Substitutions in a minibinder against a Streptomyces peptidoglycan-binding domain-containing protein

Target sequence: ALAQGADPDGAGTLREGDSGAEVADLQERLLRIPDVYAHGATDGRYDTVLTEAVARFQLWYGIRGDESGVYGDDTRRDLESRTATAG

Starting binder sequence: SEKDEKAIKAARKLLRKGGIPVPRLEKMKKRYEEMKEEAEGDPEEVEYYDKIIEIVEEAIEEAKEKEEEEKKKQ

Computed backbone of the complex, before any changes:
Amino acid sequence: ALAQGADPDGAGTLREGDSGAEVADLQERLLRIPDVYAHGATDGRYDTVLTEAVARFQLWYGIRGDESGVYGDDTRRDLESRTATAG
Amino acid sequence: SEKDEKAIKAARKLLRKGGIPVPRLEKMKKRYEEMKEEAEGDPEEVEYYDKIIEIVEEAIEEAKEKEEEEKKKQ
Repeated sequence: ALAQGADPDGAGTLREGDSGAEVADLQERLLRIPDVYAHGATDGRYDTVLTEAVARFQLWYGIRGDESGVYGDDTRRDLESRTATAG
Repeated sequence: SEKDEKAIKAARKLLRKGGIPVPRLEKMKKRYEEMKEEAEGDPEEVEYYDKIIEIVEEAIEEAKEKEEEEKKKQ
């Protein structure tokens, strides 16, 4: 398996305006969560739609450690935990 | 706080769109009620959770009214 050379060694915060493989990974994981990112793109672009989806995920699961709509450490940890085994 | 106000505004916007099943809304409400109980000694935290719960309750009422309307069409 390829190492994720462009992905940070530690978690990086993603927000509206960002792009890249980490954003695409976020989008793919969010599609696995019920009713959070329905019909969402996986184009690696952190747009307004993705911002709302992240905010919805945070609201569903009571994540307060990150700013609403911003994919920070607390949000990433929770999402990766929910999507690590089956997708 | 400003962070809390932004989160409340986002919650209101997201839940107003509708289309969320009642069981999921009730589970979210229960989760927030538990967090409110844990924060009982902190009035600012309690107020934040109360506002989210109120918004979720409004969303539940709207979803139940929609379900009642659908049943009347039978």

All structures and binding effects described here are computed, and none has been measured.

Design 1. A10S+L14Y+K17R changes the binder's first helix, where A10 grazes target S68, L14 rests on target A55 and K17 forms a salt bridge with target E52. Computed binding stays about level, so the start remains the best design so far. Y14 lies against target R56 and L59, while R17 loses the bridge and sits near the like-charged target R56. Gains and losses may cancel.

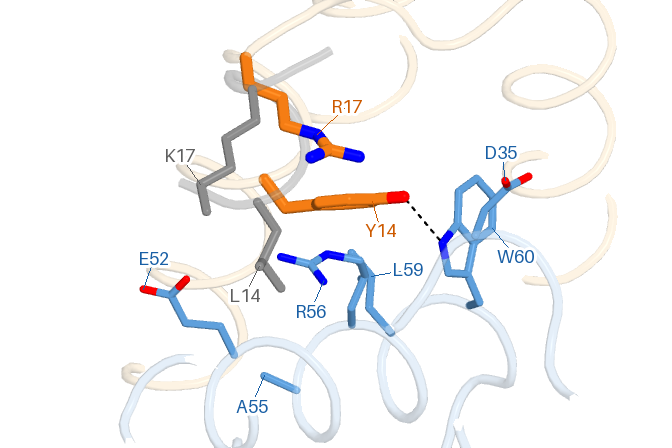
L14Y+K17R near target E52, A55, R56 and L59, with old side chains gray, new ones orange and target residues blue. The close-ups each come from a single predicted structure, whose polar contacts are dashed; only those that persist from model to model count as bonds in the text.

Design 2. L15F+E45L replaces a leucine packed on target L59 and a third-helix glutamate paired with target R64. Computed binding goes down, and no reliable pose emerges. The ring may crowd target L59, and leucine cannot form a salt bridge, but either substitution could be responsible.

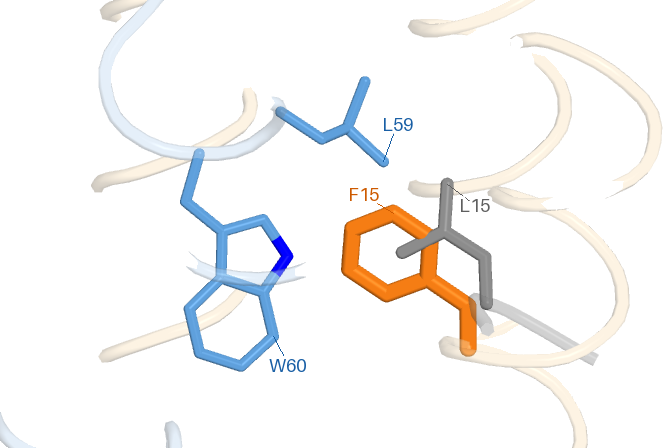
L15F with target L59 and W60.

Design 3. L15Y+Y32F alters binder residues that both pack on target L59. Y32, in the second helix, also hydrogen-bonds to that residue's backbone and touches target G62. The result is a poorer predicted binder with an uncertain pose. Phenylalanine lacks the hydroxyl that presumably makes the bond, and a ring at 15 may again be too bulky.

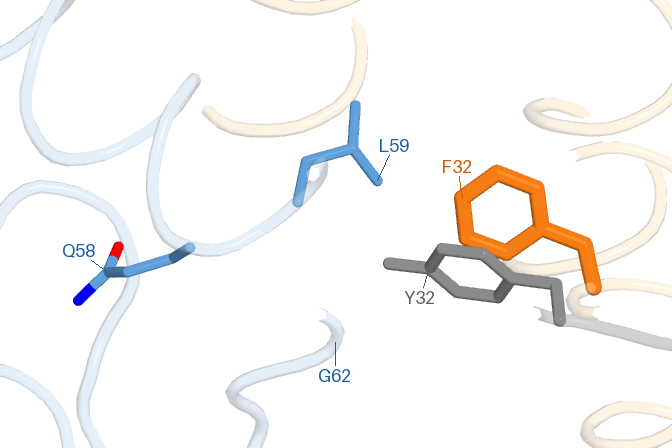
Y32F with target Q58, L59 and G62.

Design 4. In L14H+Y32I+Y49Q, the outgoing residues pack on target A55, on target L59 and G62, and on target R64, respectively. The combination is predicted to diminish binding, and the binder cannot be placed with confidence. Losing the aromatic surfaces and the Y32 hydroxyl is a plausible cause, though the effects cannot be separated.

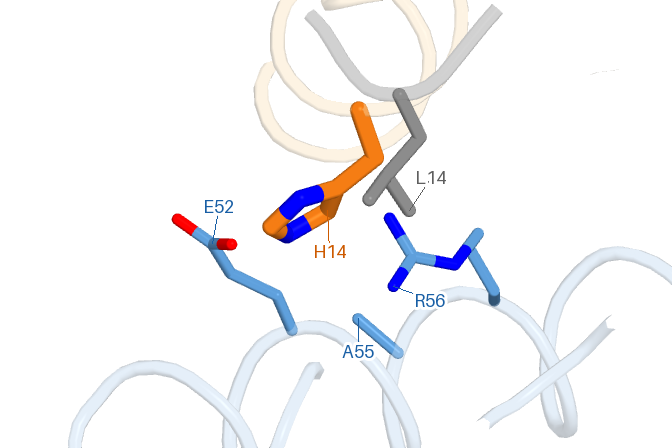
L14H with target E52, A55 and R56.

Design 5. L14R+L15F+I20V changes the leucines on target A55 and L59 and a loop isoleucine on target W60. Computed binding goes down, again without a dependable pose. An aromatic residue at binder position 15 is a recurring suspect, and R14 could also be repelled by target R56.

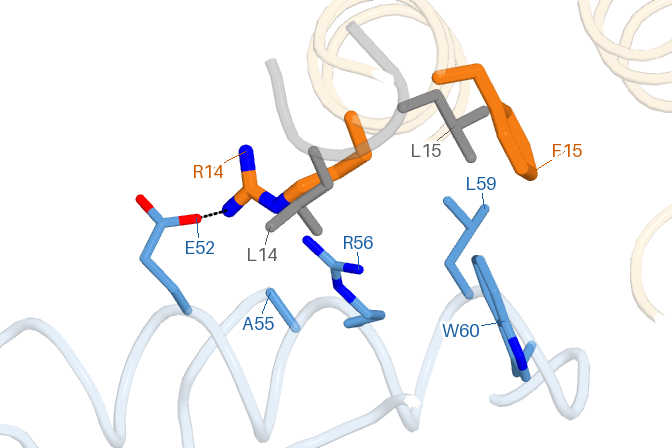
L14R+L15F with target A55, R56, L59 and W60.

Design 6. K6H+K17E removes a lysine that brushes target E67 and the lysine bridged to target E52. Predicted binding is essentially unchanged. Neither new residue holds a steady contact, which suggests that the bridge contributes little, as is common for ion pairs exposed to water.

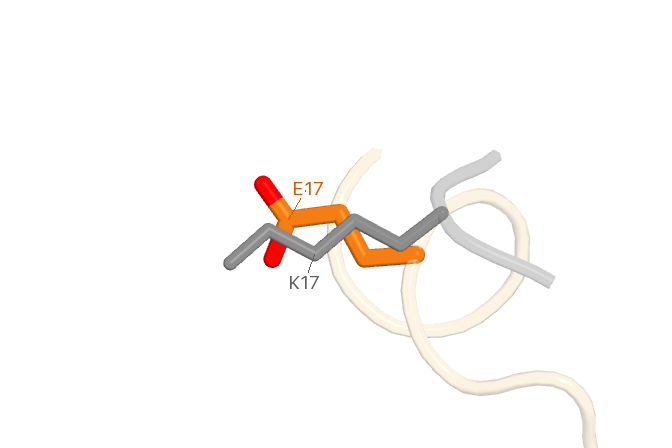
K17E, with the old binder laid onto the new pose and no target residue close enough to draw.

Design 7. K3R+L14M+K17E starts from K3 skimming the target loop from R64 to E67, L14 on target A55 and K17 paired with target E52. It is about as good a predicted binder as the start. R3 still only skims the loop, and E17 has no steady partner. M14 reaches target R56 and W60 while binder L15 comes off target L59, so packing seems to be traded rather than added.

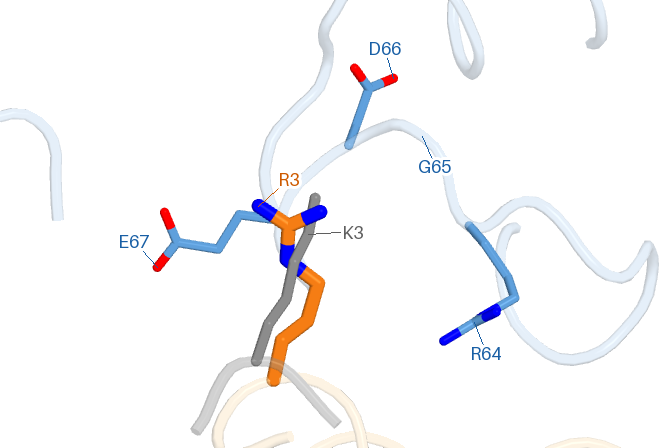
K3R with target R64, G65, D66 and E67.

Design 8. L14I+I20V+D42R changes the residues on target A55 and W60, along with a loop aspartate that has no steady contact. Computed binding goes up, making this the best design so far. I14 spans target A55 and L59, V20 stays on target W60, and R42 has no steady partner. Binder K3 settles onto target D66 and E67, while binder K17 loses its bridge and binder R24 stops packing on target D35. The branched side chains may fit the hydrophobic patch more snugly, but no substitution is isolated.

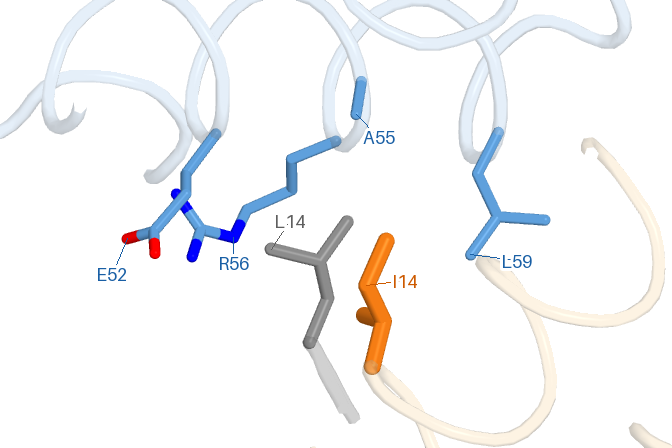
L14I with target E52, A55, R56 and L59.

Design 9. A10V+R31L builds on design 8, where A10 grazes target S68 and R31 packs on target Y61 and hydrogen-bonds to the backbone of target W60. The pair is predicted to boost binding and joins the best design so far. V10 lightly touches target A55 and S68, and L31 keeps the packing on target Y61 without the hydrogen bond. Binder I14 gains target W60 and binder Y49 regains target R64, although binder R24 loses a hydrogen bond to the target P34 backbone. Leucine may suit the aromatic ring better than a charged side chain, but V10 could share the credit.

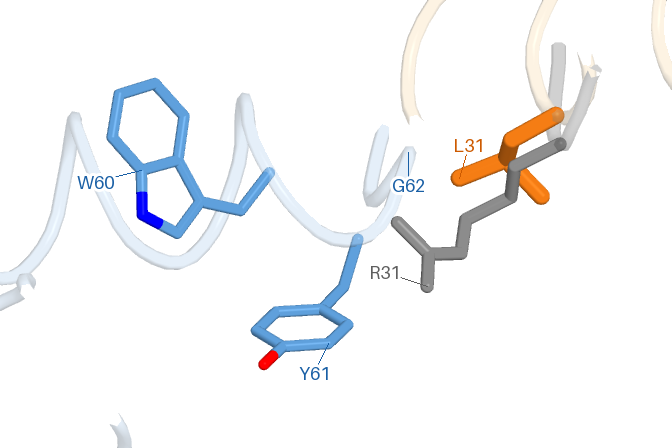
R31L with target W60, Y61 and G62.

Design 10. K3R+K13R+E45S replaces K3, which hydrogen-bonds to the target G65 backbone and packs on target E67; K13, which grazes target E52; and E45, packed against and bridged to target R64. Computed binding holds about steady, and design 9 stays the best design so far. R3 keeps the backbone bond, R13 bridges to target E52, and S45 hydrogen-bonds to target R64. These polar contacts appear fairly interchangeable.

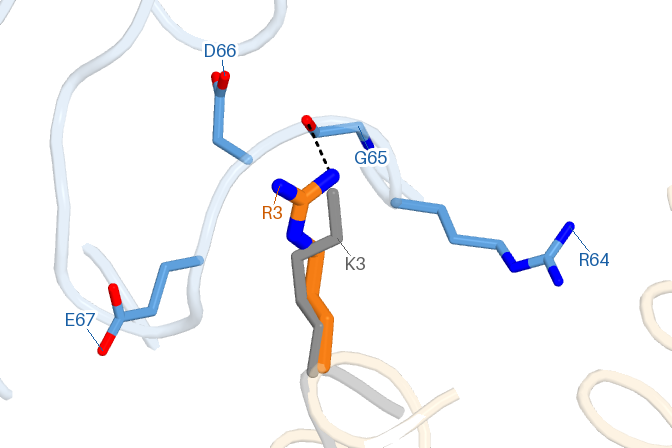
K3R with target R64, G65, D66 and E67.

Design 11. K3R+G18E+E45S again changes the residues on the target loop around R64 and G65, this time with a loop glycine that has no steady contact. This is a poorer predicted binder, even though E18 bridges to target R56 and binder R24 bridges to target D35. Comparison with design 10 points to G18E, although K13R is also absent. Glycine may allow a turn after the first helix that glutamate strains.

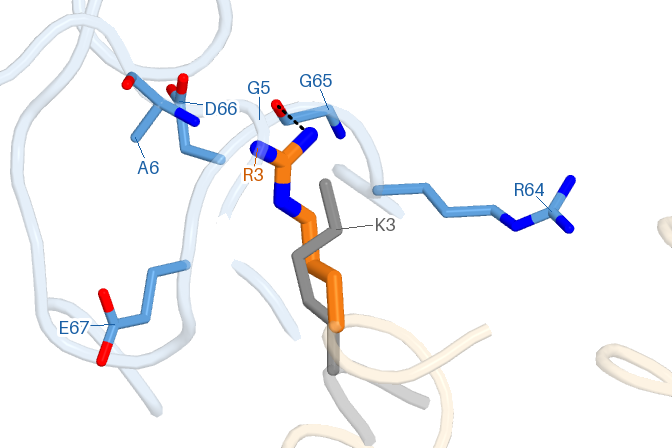
K3R with the target loop from R64 to E67 and nearby target G5 and A6.

Design 12. L15I+V20I+L31I puts isoleucine in place of L15 on target L59 and W60, V20 on target W60, and L31 on target Y61. Computed binding goes down. I20 keeps its contact, but I15 holds only target L59, I31 leaves target Y61, and binder I14 loses target W60. Binder R24 and Y32 gain packing elsewhere, apparently too little to compensate. Shape seems to matter here as well as hydrophobicity.

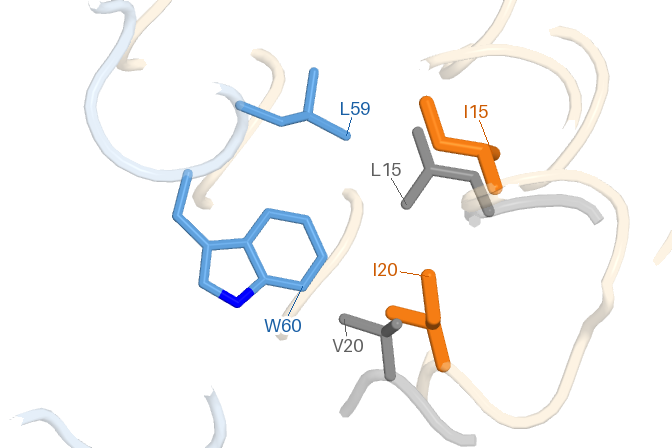
L15I+V20I with target L59 and W60.

Design 13. V20L+M35Q+I52M changes binder residues that pack on target W60, pack on target G62 and graze target L59, respectively. The set is predicted to diminish binding. L20 still meets target W60, but binder I14 and L15 both lose it, and Q35 and M52 make only glancing contact. The larger leucine may displace its neighbors from the tryptophan, outweighing peripheral gains such as the restored bridge from binder K17 to target E52.

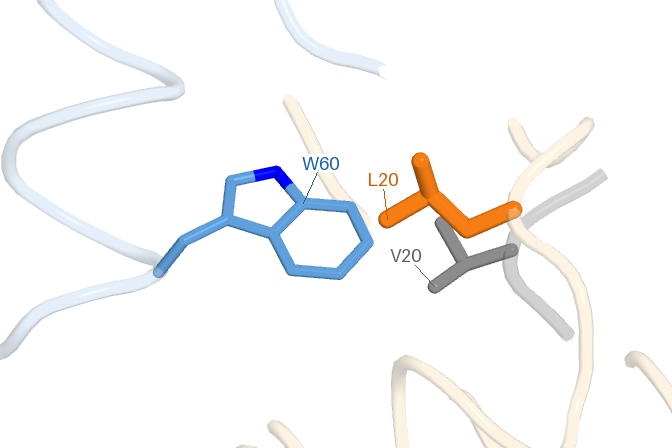
V20L with target W60.

Design 14. L15S+M35Q+Y49I replaces the residues covering target L59 and W60, target G62, and target R64. Computed binding goes down sharply. S15 has no steady contact, I49 hardly reaches target R64, and binder D4 loses its bridge to that arginine. Q35 gains a hydrogen bond to the target G62 backbone, but this probably cannot repay the loss of hydrophobic burial and of support around the arginine.

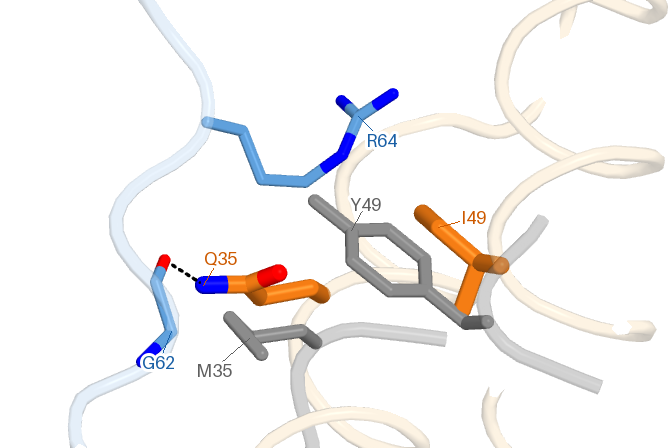
M35Q+Y49I with target G62 and R64.

Design 15. E61V+E62R+K73N changes third-helix binder residues with no steady target contact. It is a better predicted binder and becomes the best design so far. The new residues make no steady contact either, and binder K17 no longer sits close to the like-charged target R56. The contacts do not clearly explain the gain, which might come from the binder's own fold or overall charge.

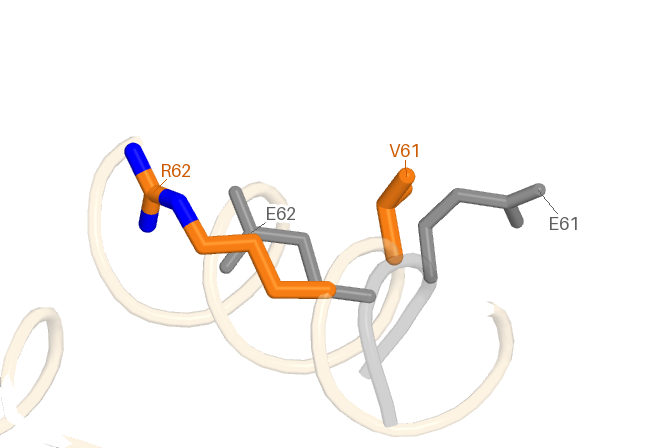
E61V+E62R, with no target residue close enough to draw.

Design 16. G18E+L31R+E68A, made on design 15, replaces the leucine on target Y61 and two binder residues without steady contacts. Computed binding goes down by a wide margin. E18 bridges to target R56, R31 packs on target Y61 and recovers its bond to the target W60 backbone, and A68 has no steady partner. The added polar contacts do not explain the drop. Designs 9 and 11 suggest that giving up L31 and G18 may both be costly.

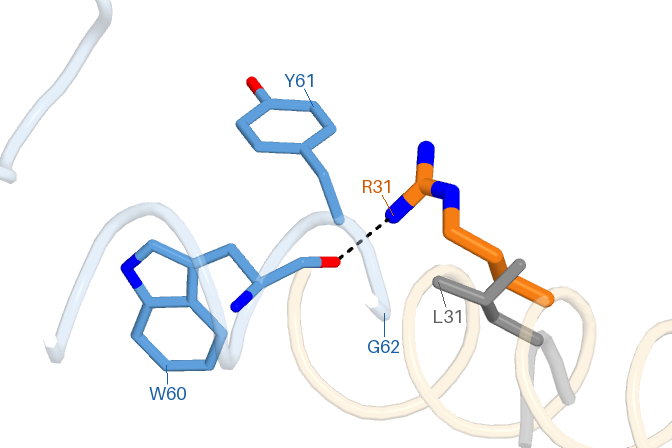
L31R with target W60, Y61 and G62.

Design 17. K3R+K27M changes the lysine lying along target G65, D66 and E67 and a second-helix lysine with no steady contact. Predicted binding hardly moves, and neither substitution is kept. R3 retains the bond to the target G65 backbone and the packing on target E67, while M27 finds no partner. Either long, basic side chain appears adequate at position 3.

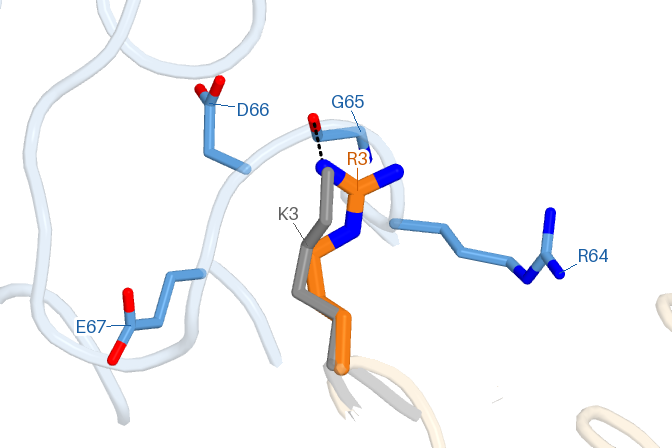
K3R with target R64, G65, D66 and E67.

Design 18. R24Y+Y32M removes an arginine that bridges to target D35 and packs on target W60, plus the tyrosine bonded to the target L59 backbone and resting on target G62. This is a much poorer predicted binder, with no trustworthy pose. Every replacement of Y32 has coincided with a lost pose, which suggests an anchoring role, though losing R24 may contribute too.

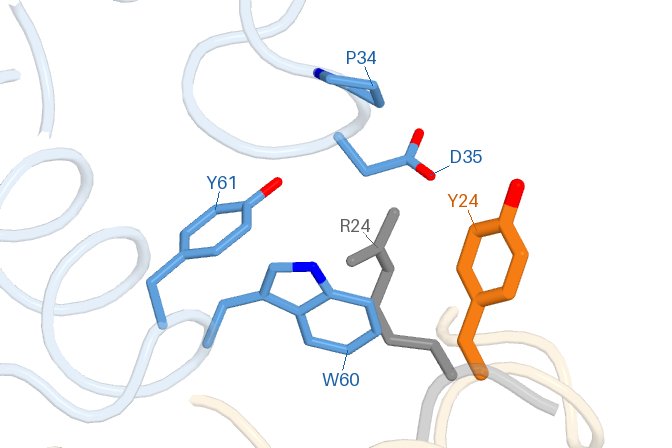
R24Y with target P34, D35, W60 and Y61.

Design 19. K17E+E45S+I60L changes the glutamate paired with target R64 and two binder residues that currently lack steady contacts. Computed binding is about the same, so the substitutions are left behind. S45 hydrogen-bonds to target R64, while E17 and L60 have no steady partners. As in design 10, a neutral polar contact seems able to stand in for this salt bridge.

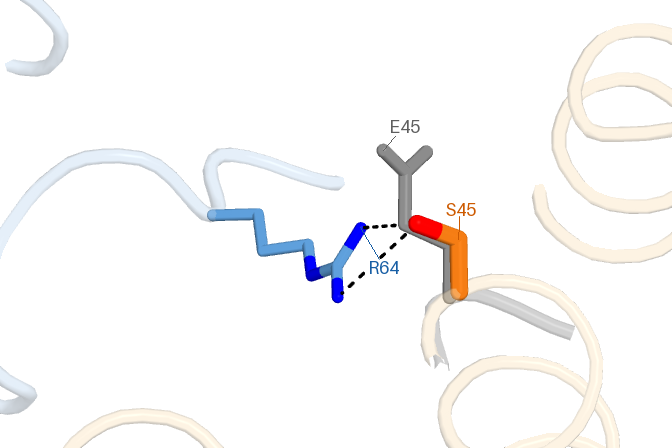
E45S with target R64.

Design 15 is the best overall. It carries A10V+L14I+I20V+R31L+D42R+E61V+E62R+K73N and is a far better predicted binder than the start, with a confidently modelled interface.

Final binder sequence: SEKDEKAIKVARKILRKGGVPVPRLEKMKKLYEEMKEEAEGRPEEVEYYDKIIEIVEEAIVRAKEKEEEEKKNQ

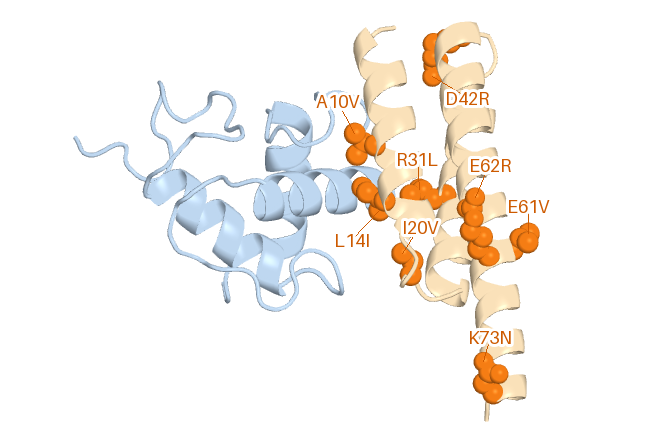
The whole final complex, with the target pale blue, the binder pale orange and side chains that differ from the start as orange spheres.

The predictions favor close-fitting nonpolar cover over target A55, L59, W60 and Y61, supplied by binder A11, I14, L15, V20, M28 and L31, with binder M35 on target G62. They also favor tyrosine at binder position 32, hydrogen-bonded to the target L59 backbone. Position 14 accepts several hydrophobic side chains, whereas every design that changes L15 or Y32, or enlarges V20, is a poorer predicted binder. These preferences are inferred from combined substitutions.

Around that core, the predictions favor surrounding target R64 with binder D4, Y48, Y49 and an acidic or small polar residue at 45. They suit lysine or arginine at binder position 3, along the target loop from G65 to E67, and support keeping binder R24 by target D35 and W60. Salt bridges to target E52 appear optional. The predictions argue against aromatic or small polar residues at binder position 15, against replacing the tyrosines at 32 and 49, and against giving up binder G18 for a salt bridge to target R56.